Redesigning a nanobody against a Hymenobacter HEPN domain protein

The target was a HEPN domain-containing protein from Hymenobacter, possibly a single domain of the full protein. The nanobody's site was a mostly helical surface with a few loop residues, mixing charged side chains with tyrosines and glutamines.

Target sequence: MLKADHIRYWKETAESDWLAAHDLFRANRHLQCLFFAHLTIEKLSKAHWVQDNVDDHPPRTHNIIRLWTATQLVASADHENTAADLNRFQLEGRYPDYQQVVSQQATEQYTRSLLQEAESLRLWLLSKLP

Starting nanobody: EVQLVESGGGLVQPGRSLTLSCAASGFTISSYQVGWYRQAPGKQRELVAAIIRSRINYADSVKGRFTISRDNAKNSIYLQMNSLRPEDTALYYCAAEDRYGGPVYWGQGTQVTVSS

Predicted starting complex, target first:
Amino acid sequence: MLKADHIRYWKETAESDWLAAHDLFRANRHLQCLFFAHLTIEKLSKAHWVQDNVDDHPPRTHNIIRLWTATQLVASADHENTAADLNRFQLEGRYPDYQQVVSQQATEQYTRSLLQEAESLRLWLLSKLP
Amino acid sequence: EVQLVESGGGLVQPGRSLTLSCAASGFTISSYQVGWYRQAPGKQRELVAAIIRSRINYADSVKGRFTISRDNAKNSIYLQMNSLRPEDTALYYCAAEDRYGGPVYWGQGTQVTVSS
């Protein structure tokens, strides 16, 4: 696969996840909505990692901010805060009380607000990809 | 080393107010997501109020009556509870989590009983 093919893979699968997040929001599945919103930004961040590095295989981390440290991205404080908030909704391998806490915190109001911030961050990341 | 200690619970009449306090030690609360949760007998623990970065979330049942606040200088979290109702009767817990999904730290709880 060419480097451009890897970047396109991450962008396309991120778009699919973004559509799923909105479907889940409309279905009042707020925790799952934010899980897919996190995946969207993670995958776009991996596209940036591939763009900015010789290797085409990004780290297996789910931490958006850690991915950015090896890219040319210079995020605003607001975008960094959004990424940190989204990292909280990476649910794989979490302790049960953690999932209970973040599930209850994912109210409709909170989810709507974070989803709007995620859209701003998503557009910014897309604007800097081919 | 990480400790959360709640205080301020008690028996109060409906319509009255209470302030709960939570003193944190072993970490700096400004770096954490913090909140109040409650558990009534026979029910699951539920969110009351949380401070998540710059956002404050309230359960619908307490909006307009309860106020969460944080005092970073005192490393403490508060819950002002106004217009108390019998259904607010519960064991109230303070909780803290870091932004990257470490374990949730819990206090031991303080009992609030609203009864005539």

The structures and binding effects described here, however plausible, were predicted and never measured. Residues are numbered sequentially along each chain, not by an antibody scheme.

In the starting model, the nanobody's framework residues Tyr37, Arg45, Leu47 and Trp106 met the target helix bearing Val101, Gln104 and Gln105. CDR2 lay against target Asp85, Tyr110 and Glu117, while CDR3 reached target Arg88, Arg94 and Tyr98. Each mutant was built on, and compared with, the best design so far, called the parent.

The first mutant, R55F+E97D, scored above the starting design and became the parent. In CDR2, Arg55 had formed salt bridges with target Asp85 and Glu117; Phe55 gave these up and rested against target Gln109, Tyr110 and Ser113. In CDR3, the shorter Asp97 lost its contact with target Tyr98, but kept the salt bridge to Arg88 and added a hydrogen bond to Gln105. Binder Arg53 already paired with both target acids, so a ring may have been more useful than a second arginine, though either replacement could have produced the gain.

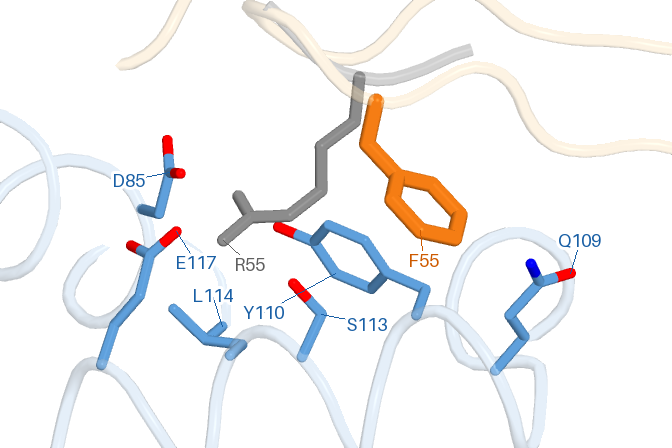
R55F near target Asp85, Gln109, Tyr110, Ser113 and Glu117, with the old side chain gray, the new one orange and target residues blue. In every panel, a dashed line is a polar contact in that particular model; only those that persist from model to model count as bonds in the text.

I29V+G102W scored far below the parent. Ile29 in CDR1 had made no lasting contact, and Gly102 in CDR3 had only grazed target Tyr95 and Tyr98. The mutant could not be placed reliably, so the contacts did not explain the loss.

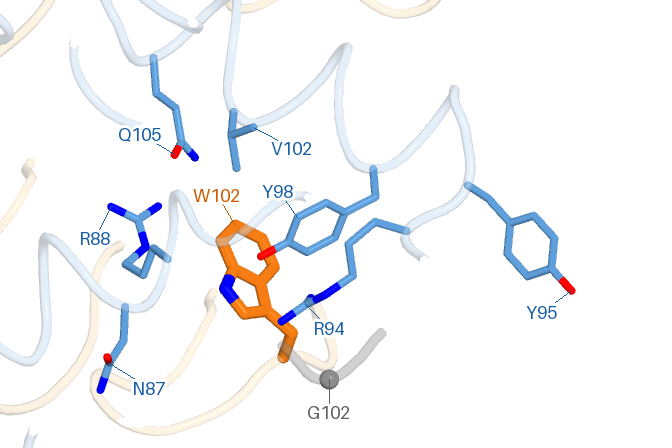
G102W with target Asn87, Arg88, Arg94, Tyr95 and Tyr98.

For F55R+G101E, the predicted effect was strongly negative. Arg55 recovered its salt bridges to target Asp85 and Glu117 but lost the ring's packing against Gln109 and Ser113. Glu101 in CDR3 merely brushed target Arg94, so it may have brought a charge to the interface without a proper partner.

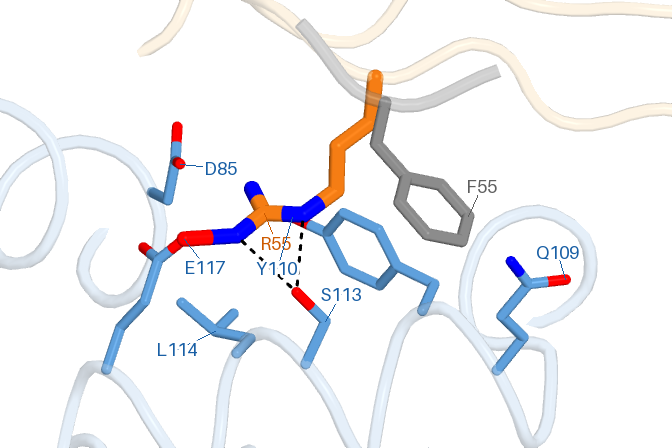
F55R with target Asp85, Tyr110, Ser113 and Glu117.

Q33P+D98E+V104A was a much poorer predicted binder. Pro33 in CDR1 still touched target Arg88, and binder position 98 had little contact before or after. The clearest loss was in CDR3, where Val104 had sat against target Asp97, Tyr98 and Val101 and alanine reached none of them. Trimming that hydrophobic contact was a plausible cause, though it was not tested alone.

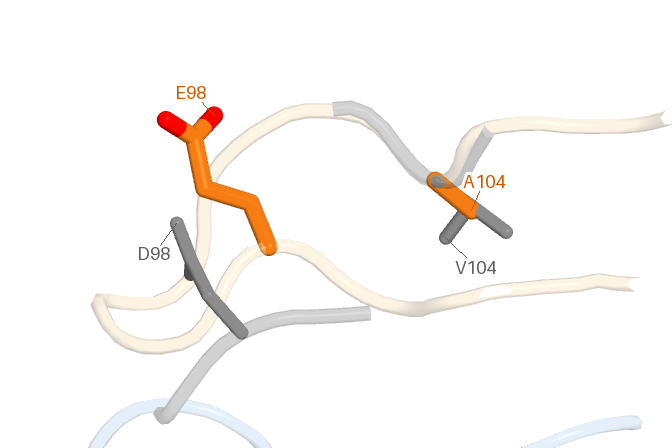
V104A and D98E, with the parent laid onto the mutant's pose and no target residue close enough to draw.

D97V+V104T was predicted to destabilize the complex severely, and gave no trustworthy binding mode. Valine could not reproduce the bonds from binder Asp97 to target Arg88 and Gln105, while threonine put a hydroxyl where Val104 had offered a methyl group. Either change could have been costly.

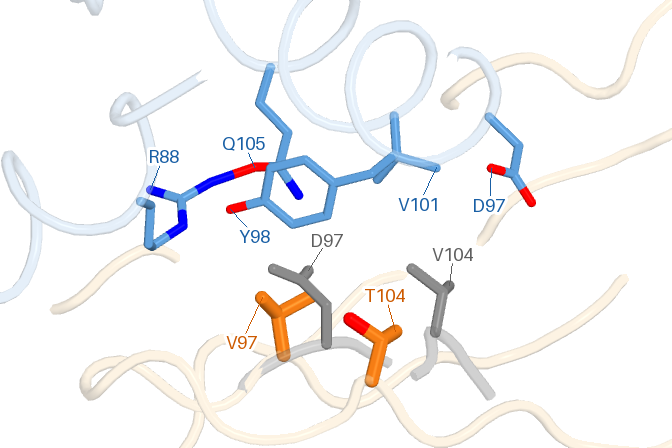
D97V and V104T with target Arg88, Asp97, Tyr98, Val101 and Gln105.

I52V+D98I scored far below the parent, with its position on the target unresolved. Ile52 in CDR2 had leaned on target Gln105 and Tyr110, and valine may have been too short to do so. Binder Asp98 had scarcely met the target, but could have helped shape CDR3.

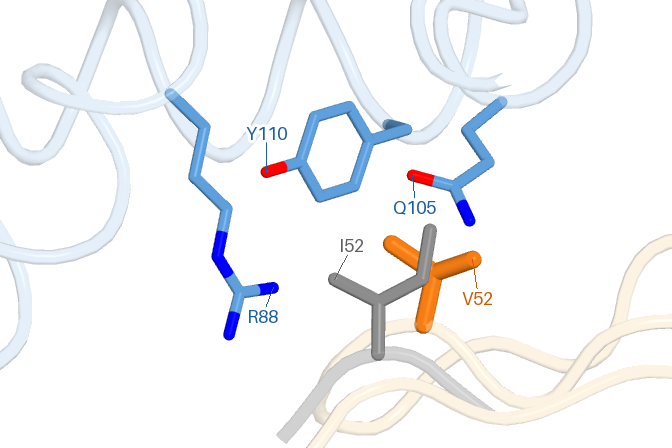
I52V with target Arg88, Gln105 and Tyr110.

The predicted effect of I52K+F55R was strongly negative, and no dependable complex emerged. Both hydrophobic side chains that had covered target Tyr110 became cations, close to binder Arg53 and target Arg88. Lost packing and crowded positive charge were reasonable suspects.

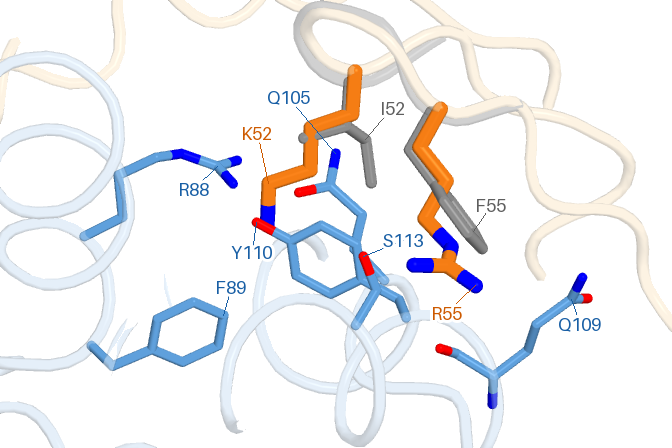
I52K and F55R laid onto the parent's pose, with target Arg88, Gln105, Gln109 and Tyr110.

I52M+D97E was a poorer predicted binder than the parent. Met52 kept the contacts with target Gln105 and Tyr110. Glu97 still paired with target Arg88, but now touched Tyr98 and hydrogen-bonded to it in place of Gln105, and binder Phe55 slipped off target Ser113. The longer, more flexible side chains may have fitted less precisely.

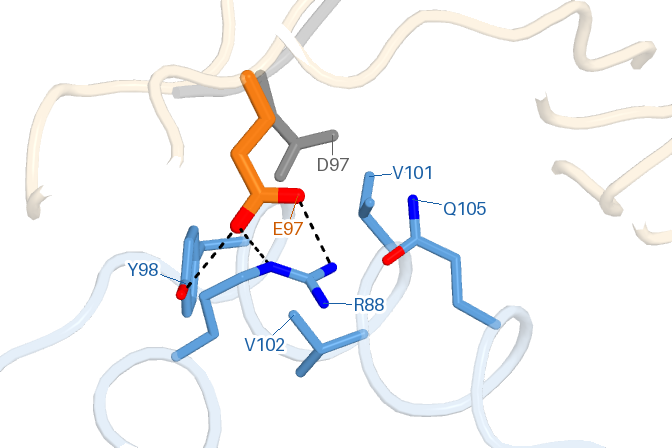
D97E with target Arg88, Tyr98 and Gln105.

F55R+G101Q scored below the parent. Arg55 again exchanged some packing for salt bridges to target Asp85 and Glu117, while Gln101 settled against target Arg94, which glycine had only skimmed. The loss was smaller than with F55R+G101E, suggesting that binder position 101 tolerated a neutral amide better than an acid.

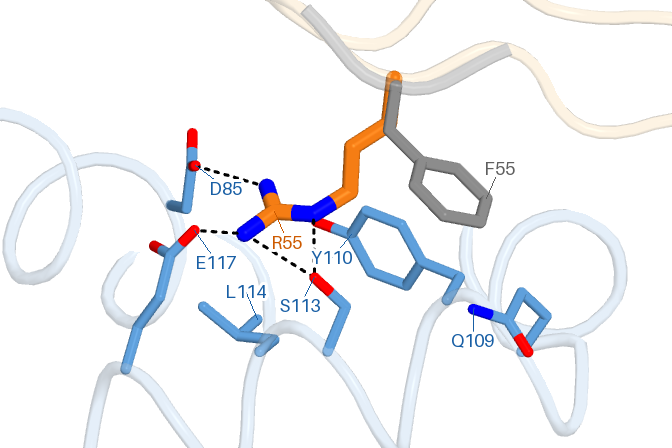
F55R beside target Asp85, Gln109, Tyr110, Ser113 and Glu117.

R99T+G101A+V104I, all in CDR3, was predicted to destabilize the complex greatly and could not be positioned with confidence. Arg99 had hydrogen-bonded to target Asn81 and lain against Ala84, a reach that threonine probably lacked. Added bulk at the lightly engaged binder Gly101 or the well-packed Val104 may also have mattered.

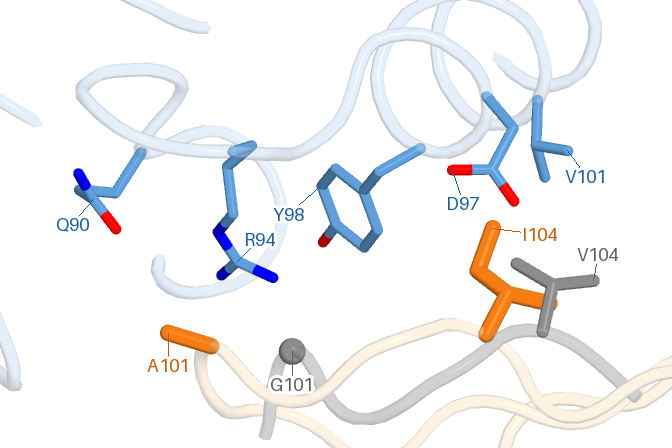
V104I and G101A with target Arg94, Asp97, Tyr98 and Val101.

F55K+G102F was a far poorer predicted binder, with no reliable placement. Lysine removed the ring that had faced target Tyr110, and phenylalanine added bulk where glycine had hardly touched target Tyr95 and Tyr98. Their effects could not be separated, and R55F+E97D remained the parent.

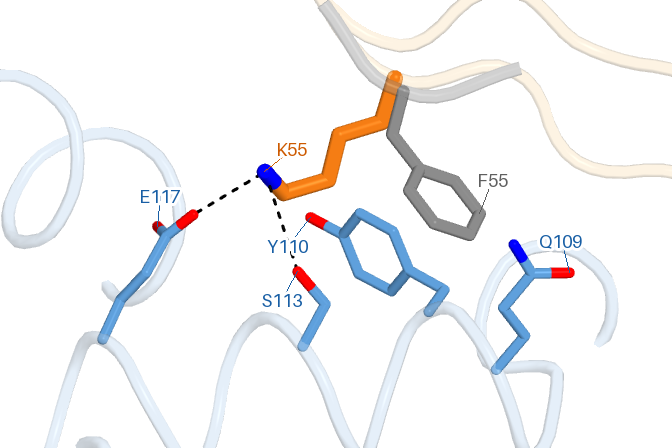
F55K with target Gln109, Tyr110, Ser113 and Glu117.

Q33V+G102W+P103V was predicted to stabilize the complex and became the new parent. Unlike the glycine it replaced, Trp102 spread across target Arg88, Gln90, Arg94 and Tyr98 and hydrogen-bonded to the backbone of Asn87. An indole suits such surroundings, since it can stack with both arginines and aromatic rings. Val33 kept the contact with target Arg88, while Val103 lost the proline's packing on target Tyr95 and only grazed Tyr98. G102W had fared badly alongside I29V, so context mattered: removing the neighbouring proline may have let the loop seat the ring, or I29V may have been harmful itself.

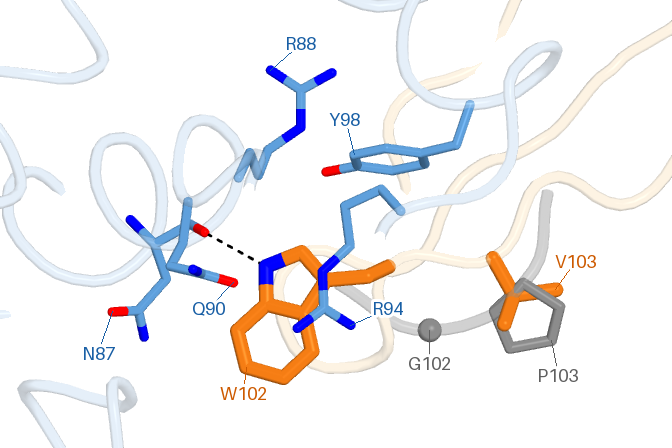
G102W and P103V, with the parent laid onto the mutant's pose, near target Asn87, Arg88, Gln90, Arg94 and Tyr98.

R53G+D97P had a large negative predicted effect and left the binding mode uncertain. It removed the salt bridges from binder Arg53 to target Asp85 and Glu117, and from binder Asp97 to target Arg88. Those losses were the likely cause, though glycine and proline could also have disturbed the loops.

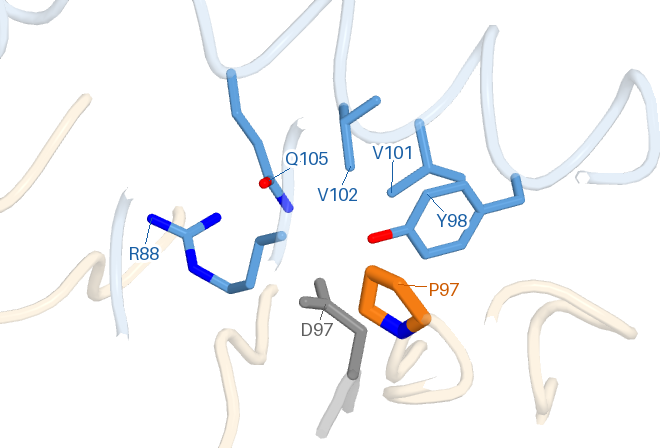
D97P with target Arg88, Tyr98 and Gln105.

V34M+G101K scored above the parent, and both replacements were carried forward. Neither position 34 in CDR1 nor position 101 in CDR3 held a steady target contact before or after. Binder Val103 gained packing on target Tyr95, while Trp102 lost its hydrogen bond to target Asn87. These shifts did not clearly explain the gain, which may have been indirect.

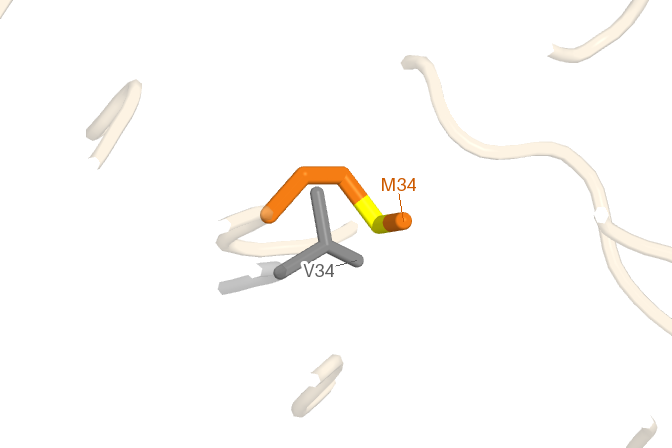
V34M, with no target residue close enough to draw.

I52R+W102K scored far below this parent. Arg52 left target Gln105 and Tyr110 to pair with Asp85 and Glu117, and binder Arg53 swapped its bridge to target Asp85 for one to Asp78. Lys102 touched target Tyr98 and hydrogen-bonded to the Asn87 backbone, but lacked the tryptophan's contacts with Asn63 and Arg94. The new polar bonds apparently did not repay the lost packing.

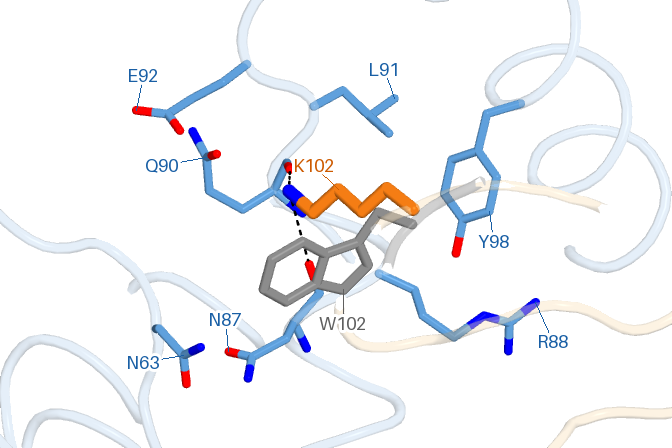
W102K with target Asn63, Asn87, Arg88 and Tyr98.

The best design overall was Q33V+V34M+R55F+E97D+G101K+G102W+P103V, a far better predicted binder than the start, with a confidently modelled interface.

Final nanobody: EVQLVESGGGLVQPGRSLTLSCAASGFTISSYVMGWYRQAPGKQRELVAAIIRSFINYADSVKGRFTISRDNAKNSIYLQMNSLRPEDTALYYCAADDRYKWVVYWGQGTQVTVSS

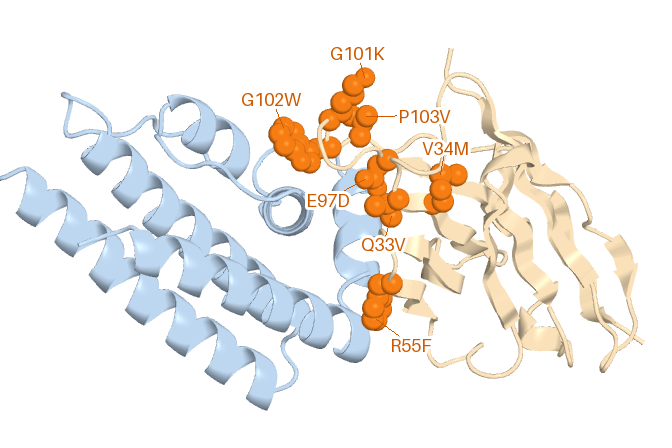
The whole final complex, with the target pale blue, the binder pale orange and side chains that differ from the start as orange spheres.

Against this target, the predictions favored hydrophobic packing around well-placed salt bridges, supported by the unchanged framework contacts. In CDR2, that meant Ile52 and an aromatic residue at 55 against target Tyr110, with Arg53 serving target Asp85 and Glu117. In CDR3, it meant a short acid at 97 for target Arg88, Arg99 reaching target Asn81 and Asp85, and Val104 against target Tyr98 and Val101. Tryptophan at binder position 102 suited target Arg94 and Tyr98 when accompanied by valines at 33 and 103.

The predictions disfavored positive charges at binder positions 52 and 55, an acid at 101, a smaller or polar residue at 104, and removal of the charges at 53 and 97. Because every mutant combined replacements, these preferences were inferences, but the recurring pattern was that extra salt bridges did not make up for lost packing.